The target is a YffH/AdpP family nudix-type nucleoside diphosphatase, or possibly one domain of it. The site spans strands, helices and loops, and the binder is a nanobody, numbered sequentially like the target. All structures and binding effects here are model predictions, and experiments might disagree.

Target: MDFEEKTIKRQKIYKGNITEYEVFTVELPNGQEASREIVWHGDAAGVLAFKDDKLICVKQYRKPIERLSIELPCGLIEEGETADQAALRELEEETGYRALDLNYVTEFYNSPGFTNEKLYLYESEDLTQVEEPLDQDPDEFIEVVKLSYDQAWDLVDQGLINDSKTIFALYYWQLKLAKGD

Starting nanobody: QVQLVESGGGLVQAGGSLRLSCAASGRTFNTFLYGWFRQAPGKEREIVGAIYGAGGDTYYADSVRGRVTISRDYAQNTVYLQMNSLKPEDTAVYYCAAVKRIRVDSRYAPSQFAYWGQGTQVTVSS

Computed backbone of the complex, before any changes:
Amino acid sequence: MDFEEKTIKRQKIYKGNITEYEVFTVELPNGQEASREIVWHGDAAGVLAFKDDKLICVKQYRKPIERLSIELPCGLIEEGETADQAALRELEEETGYRALDLNYVTEFYNSPGFTNEKLYLYESEDLTQVEEPLDQDPDEFIEVVKLSYDQAWDLVDQGLINDSKTIFALYYWQLKLAKGD
Amino acid sequence: QVQLVESGGGLVQAGGSLRLSCAASGRTFNTFLYGWFRQAPGKEREIVGAIYGAGGDTYYADSVRGRVTISRDYAQNTVYLQMNSLKPEDTAVYYCAAVKRIRVDSRYAPSQFAYWGQGTQVTVSS
């Protein structure tokens, strides 16, 4: 049994610049109906960017959690753009660093219980700082922070690093160090 | 290490279609960038297109855009090159290649790719 929930009805509730909210009525495997509240969202790409044995992160305010958050540089994939192109662009826009190498790390759905947003993660170990960086979006206020491994884990303990992609990155980094990478 | 084996080449008439397969062996199929390259007689090896093993990201060279599709099969660790509307100038040996880490300023150059198959001949008759 594939547990499929067949769509009976769908209703658009709100369409914004970044998200679209719909409510579905579905048929459950047992024949009963249920409601599914879904937020449609574009995919995003981010980078584990290393310079001088430090991880390049950004500090910004996150309205949904109403606090500062220290995270990997990351942003939406634009139309006509591949995920690795988006990752490179967002790194430069948010941090002023340009990656000279790149490798794929992973991809995952952030919260598939209610949204289809997929996140692509890449890694770079060879960065250059650009003299004329790409412009940030006018409503973005971002501070670049460079973290040693121990500094990053201290920020996890303090709750300043507390998003899934950045915590994943720290465990990924831990695994690299344990394997001698 | 990754070993790559191409198959599906052969003789086809102009306007026809052909699907090439690249079977990958090794532990890290999902983390590699896979490229399809071709080399016509007397010419340098050139990119046809590329796909990440885990992702949906694809790249196509301008000379083939709209006529080829690269895809993958997770269960078979296989990358496919579907070629349609074939032309005599598509005649070449086609190679599958893989790389984990690329240099951004020389993307899709043959020198970026660390692992190569032996190639499969595609001949398009007029």

Swaps are always in the binder, and their contact partners belong to the target. Each round is compared with the parent, the best design so far.

What follows from lysine 100 to arginine and arginine 103 to isoleucine in CDR3? The lysine grazes target Leu102, Asn103 and Tyr104; the arginine hydrogen-bonds to Leu100's backbone and salt-bridges Asp126.

Prediction: Binding is greatly reduced, with no reliable pose. Isoleucine can form neither polar link, a possible cause.

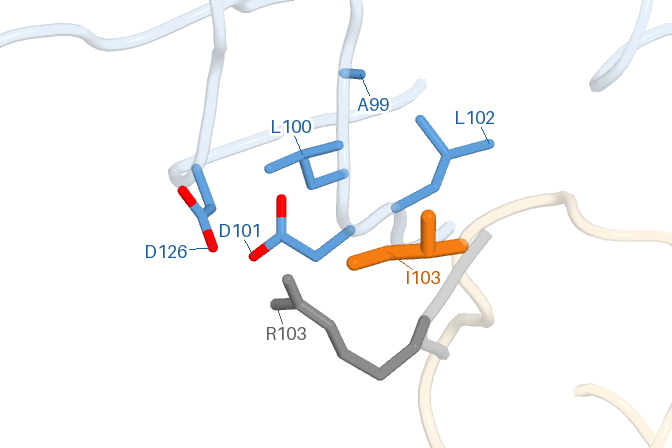
Arginine 103 to isoleucine on the parent's pose near target Leu100 and Asp126, with the old side chain gray, the new orange and target residues blue. Dashes in these pictures mark polar contacts in a single prediction; only those that persist from model to model count as bonds in the text.

What about asparagine 30 to isoleucine in CDR1, with glycine 55 to isoleucine and aspartate 57 to glutamate in CDR2? The asparagine brushes target Tyr104, the glycine has no steady partner, and the aspartate hydrogen-bonds to Tyr122 and the Ala83 and Asp84 backbone.

Prediction: The variant badly underperforms in silico and cannot be placed confidently. Glutamate may overreach those bonds.

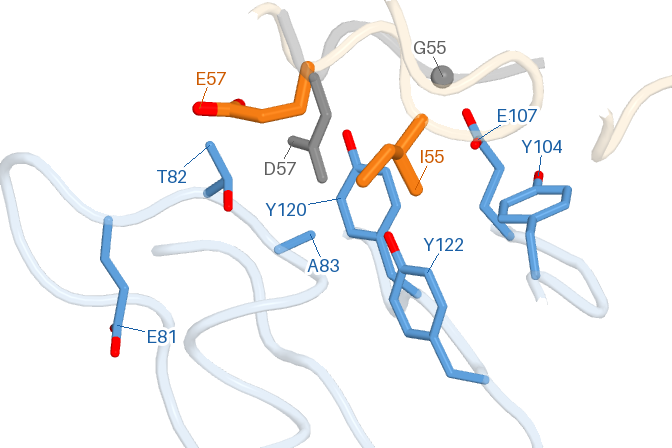
Aspartate 57 to glutamate and glycine 55 to isoleucine on the parent's pose, near target Ala83 and Tyr122.

How do tyrosine 52 to isoleucine, glycine 55 to tyrosine and valine 104 to tryptophan fare? The tyrosine hydrogen-bonds to target Asp84, the glycine is unengaged, and the valine nestles against Leu88, Leu100 and Asp101.

Prediction: They weaken binding sharply, leaving the pose uncertain. Tryptophan may be too bulky there.

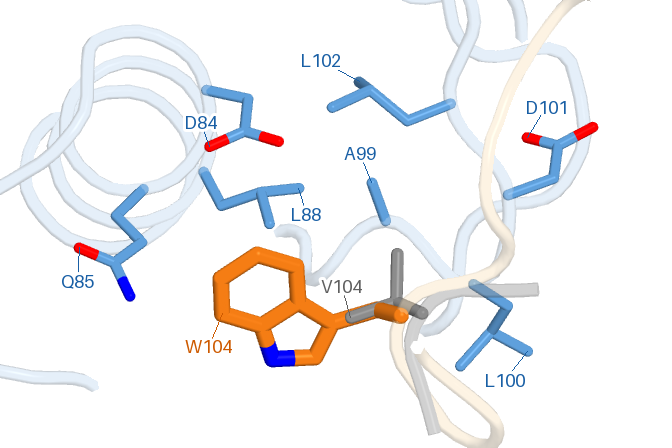
Valine 104 to tryptophan on the parent's pose, near target Leu88 and Leu100.

And tyrosine 52 to arginine with glycine 55 to asparagine? Besides bonding to target Asp84, the tyrosine rests on Tyr104 and Tyr122; the glycine lacks a partner.

Prediction: Binding is improved, and this becomes the parent. Binder Asn55 meets target Tyr120, and binder Lys100 hydrogen-bonds to Asn103, although binder Asp57 loses some bonds. Binder Arg52 only grazes Asp84 and Tyr104, but its charge may suit this acidic surface.

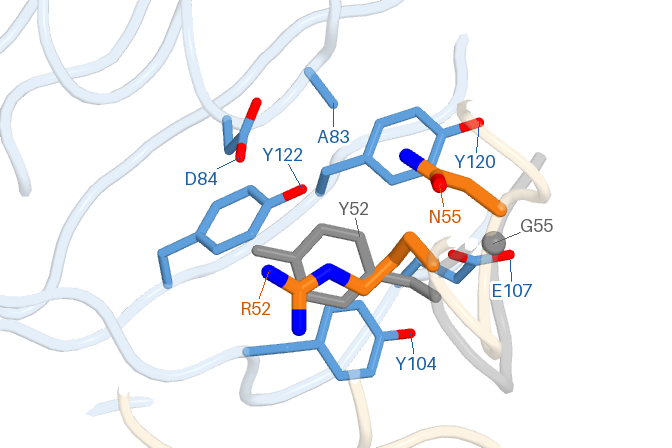
Tyrosine 52 to arginine and glycine 55 to asparagine, near target Asp84 and Tyr120.

What comes of arginine 101 to tyrosine and arginine 103 to glycine? The first arginine salt-bridges target Asp101, Glu123 and Glu125, the second Asp126.

Prediction: The pair is strongly deleterious, with no dependable pose. Removing both charges probably leaves this acidic patch unmatched.

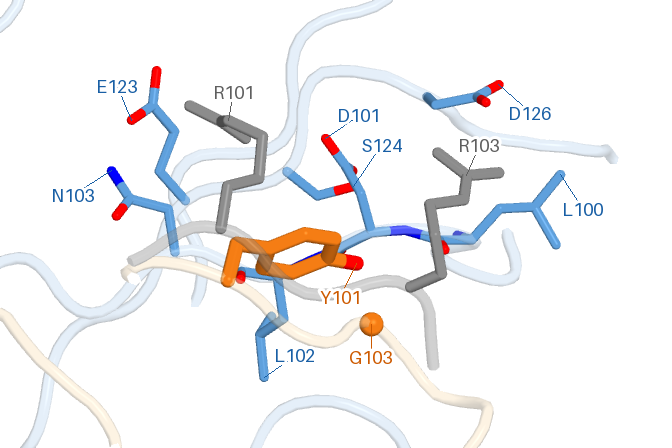
Arginine 101 to tyrosine and arginine 103 to glycine on the parent's pose, near target Asp101, Glu123 and Asp126.

How about glycine 53 to arginine and asparagine 55 to arginine? The glycine has no lasting contact; the asparagine lies against target Tyr120.

Prediction: Binding is essentially unchanged, so the parent stays. Binder Arg53 meets target Tyr104, while binder Arg55 touches Ile77 and Tyr120 and hydrogen-bonds to Glu81's backbone. The contacts do not explain the lack of gain.

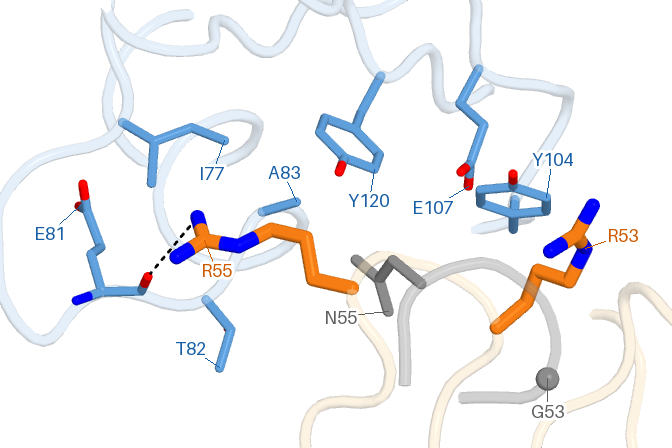
Asparagine 55 to arginine and glycine 53 to arginine, near target Ile77, Glu81 and Tyr104.

What happens with lysine 100 to leucine, arginine 103 to tryptophan and valine 104 to isoleucine? The lysine hydrogen-bonds to target Asn103, the arginine pairs with Asp126, and the valine contacts Leu88 and Leu100.

Prediction: Binding falls steeply, and no convincing pose emerges. Losing polar partners may be responsible.

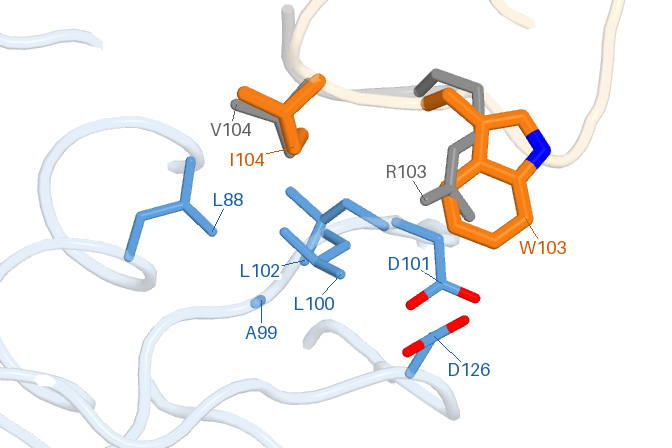
Valine 104 to isoleucine and arginine 103 to tryptophan, near target Leu88, Leu100 and Asp126.

What of alanine 54 to glutamate, aspartate 57 to serine and isoleucine 102 to proline? The alanine touches target Tyr104, the aspartate Thr82 and Ala83, and the isoleucine bonds backbone to backbone with Leu102.

Prediction: This set greatly underperforms in silico, with an unresolved pose. Proline lacks an amide hydrogen and may disrupt the backbone pairing.

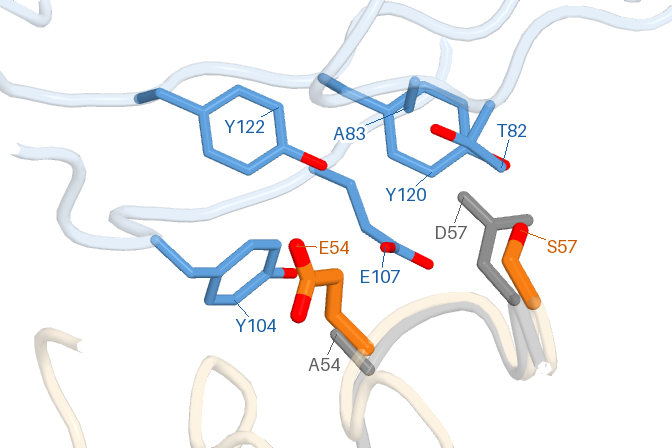
Alanine 54 to glutamate and aspartate 57 to serine on the parent's pose, near target Thr82 and Tyr104.

Where do alanine 54 to leucine, aspartate 57 to leucine and lysine 100 to tryptophan lead? The original residues meet target Tyr104, Thr82 and Asn103, respectively.

Prediction: Binding is much weaker, without a trustworthy pose. Crowding or lost hydrogen bonds could account for it.

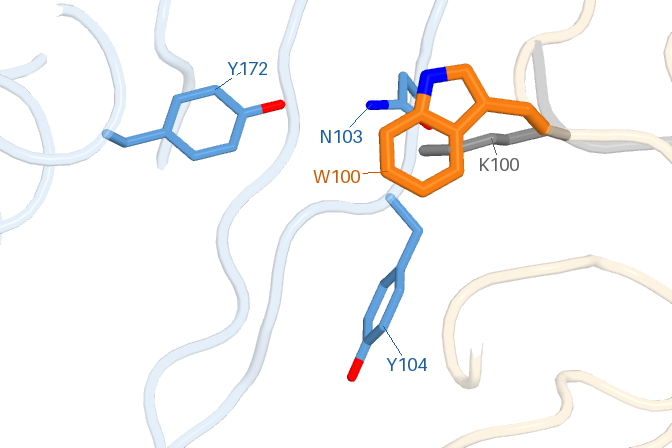
Lysine 100 to tryptophan, near target Asn103 and Tyr104.

How do asparagine 55 to methionine, aspartate 57 to serine and valine 104 to glutamate behave? The asparagine contacts target Tyr120, the aspartate Ala83's backbone, and the valine Leu88, Leu100 and Asp101.

Prediction: They are heavily deleterious, and the pose is in doubt. Glutamate is probably a poor neighbor for leucines and an aspartate.

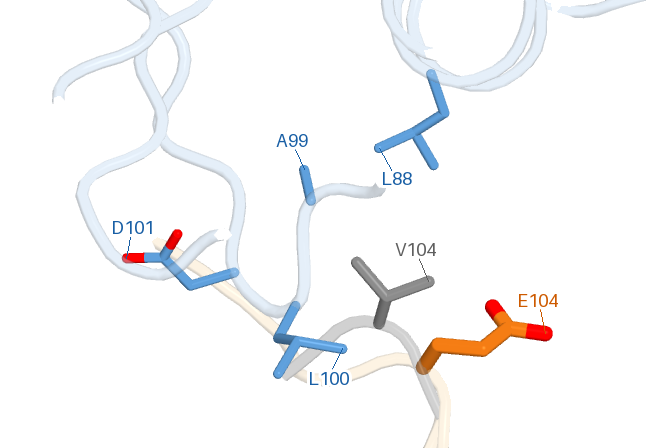
Valine 104 to glutamate on the parent's pose, near target Leu88 and Asp101.

What if threonine 31 to isoleucine joins glycine 53 to arginine and asparagine 55 to arginine? The threonine rests on target Tyr104, the glycine is unengaged, and the asparagine touches Tyr120.

Prediction: Binding is greatly improved, giving a new parent. Binder Arg53 hydrogen-bonds to target Tyr104, binder Arg55 salt-bridges Asp43, and binder Phe32 gains contact with Asp84, Leu102 and Asn103. The arginine pair alone was neutral, so binder Ile31 makes the difference in this setting. It only skims Tyr104, and may act indirectly by settling CDR1.

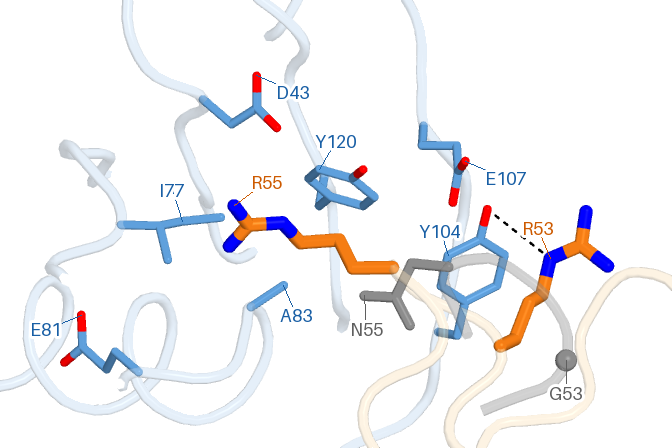
Asparagine 55 to arginine and glycine 53 to arginine, near target Asp43, Tyr104 and Tyr120.

What follows from asparagine 30 to leucine and valine 104 to proline? The asparagine brushes target Tyr104; the valine's backbone hydrogen-bonds to Leu100's.

Prediction: Binding is sharply reduced, with no settled pose. Proline may break that backbone link.

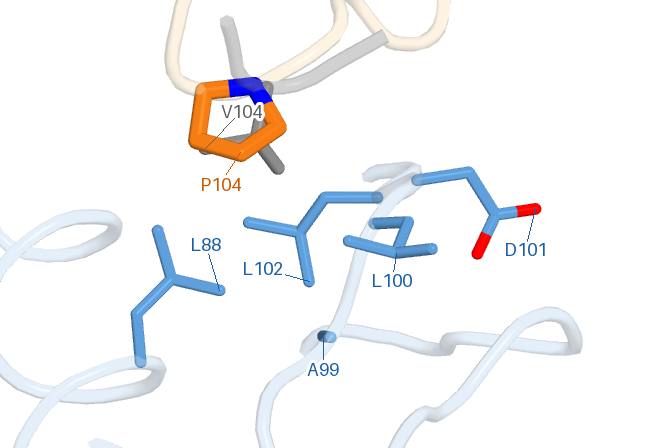
Valine 104 to proline on the parent's pose, near target Leu100.

And phenylalanine 32 to tyrosine with arginine 55 to methionine? The ring sits among target Asp84, Leu102, Asn103, Tyr104 and Tyr122; the arginine pairs with Asp43.

Prediction: The pair weakens binding considerably. Binder Tyr32 hydrogen-bonds to Asp84 but leaves Leu102, while binder Met55 touches Ala83 and Tyr120 without a salt bridge. Either loss could outweigh the new bond.

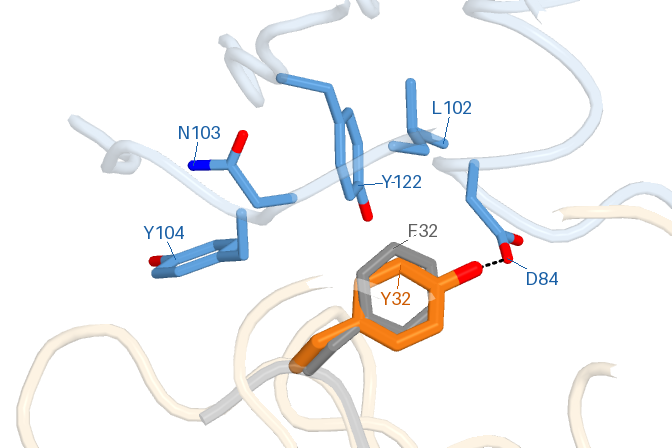
Phenylalanine 32 to tyrosine, near target Asp84, Leu102 and Tyr122.

What about arginine 55 to glycine and arginine 101 to histidine? The former salt-bridges target Asp43, the latter Asp101, Glu123 and Glu125.

Prediction: The variant underperforms severely in silico and has no clear pose. Histidine, shorter and mostly neutral, probably cannot sustain those bridges, and glycine offers none.

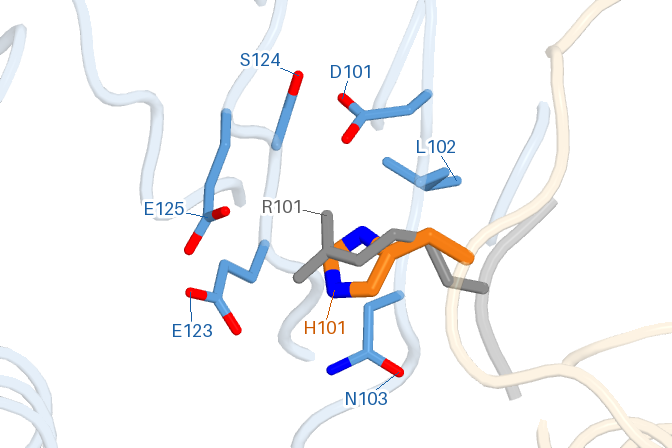
Arginine 101 to histidine, near target Asp101, Glu123 and Glu125.

How do asparagine 30 to glycine, arginine 52 to lysine and arginine 103 to glutamine fare? The asparagine grazes target Tyr104, while the arginines now salt-bridge Asp84 and Asp126, respectively.

Prediction: Binding drops a long way, with no credible pose. Lysine retains its charge but glutamine is neutral, so losing the Asp126 pairing is one suspect.

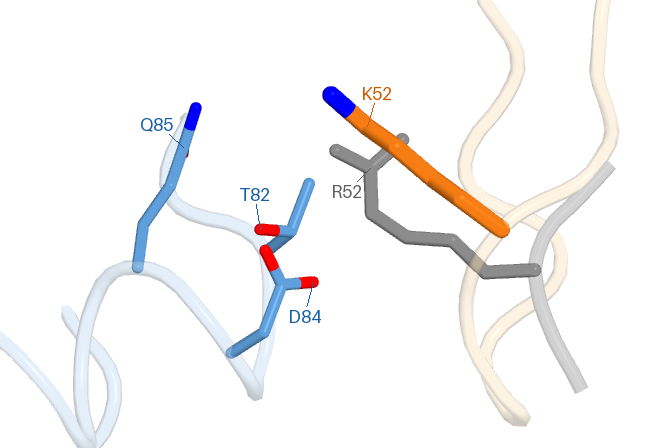
Arginine 52 to lysine on the parent's pose, near target Thr82 and Asp84.

What comes of alanine 54 to isoleucine and arginine 55 to tyrosine? Both original residues touch target Tyr120, and the arginine also reaches Ile77 and Asp43.

Prediction: The swaps are strongly deleterious. Binder Ile54 adds contact with Tyr104, and binder Tyr55 turns to Thr82 and Ala83, hydrogen-bonding to the latter's backbone. These gains may not repay the lost salt bridge.

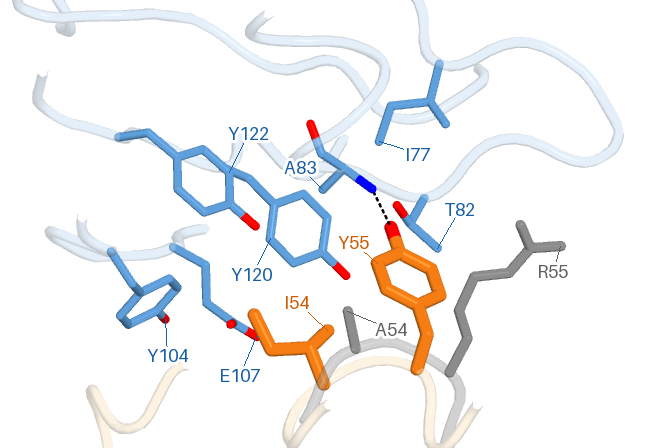
Arginine 55 to tyrosine and alanine 54 to isoleucine, with the parent laid onto the new pose, near target Ala83, Tyr104 and Tyr120.

What happens with arginine 55 to valine and lysine 100 to histidine? The arginine spans target Asp43, Ile77 and Tyr120; the lysine skims Leu102, Asn103 and Tyr104.

Prediction: Binding is greatly reduced. Binder Val55 keeps only Tyr120, binder His100 remains marginal, and binder Arg107 loses its bridge to Asp84. Lost charge pairing is a likely reason.

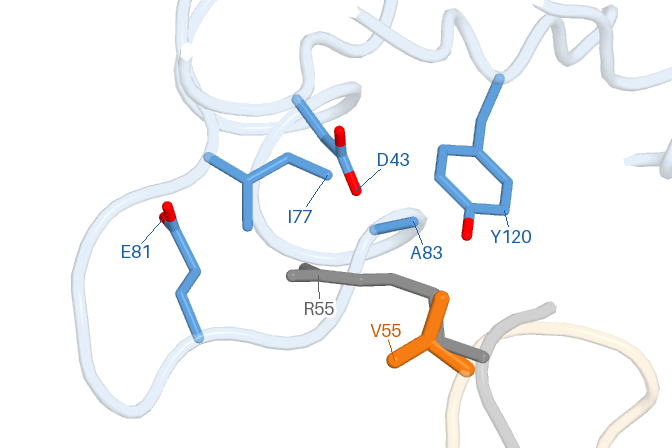
Arginine 55 to valine, near target Asp43, Ile77 and Tyr120.

The best design carries threonine 31 to isoleucine, tyrosine 52 to arginine, glycine 53 to arginine and glycine 55 to arginine. It far outperforms the start in silico, with a confidently modelled interface.

Final nanobody: QVQLVESGGGLVQAGGSLRLSCAASGRTFNIFLYGWFRQAPGKEREIVGAIRRARGDTYYADSVRGRVTISRDYAQNTVYLQMNSLKPEDTAVYYCAAVKRIRVDSRYAPSQFAYWGQGTQVTVSS

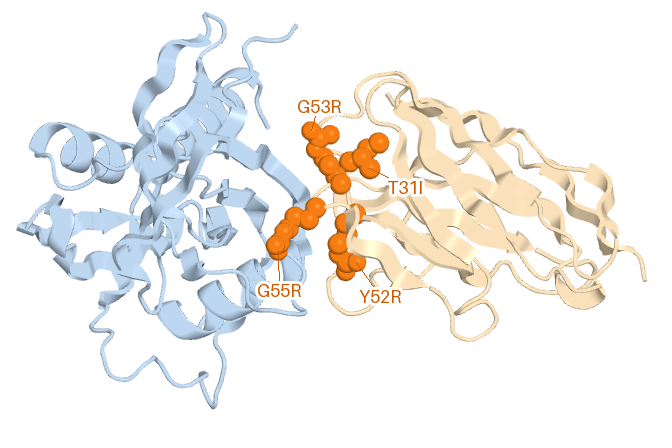
The final complex, with the target pale blue, the binder pale orange and side chains differing from the start as orange spheres.

The predictions favor arginines facing this target's acids: binder Arg52 and Arg107 at Asp84, Arg55 at Asp43, Arg101 at Asp101, Glu123 and Glu125, and Arg103 at Asp126. They also favor binder Ile31 alongside Arg53 and Arg55, with Phe32 and Arg53 against target Tyr104. Binder Ile102 and the compact, nonpolar Val104 supply backbone pairing with target Leu102 and Leu100.

The predictions discourage removing the salt-bridging arginines, putting proline in the paired CDR3 stretch, enlarging binder Ala54, or adding bulk or negative charge at binder position 104. These cautions come from combined swaps, so each position's share remains uncertain.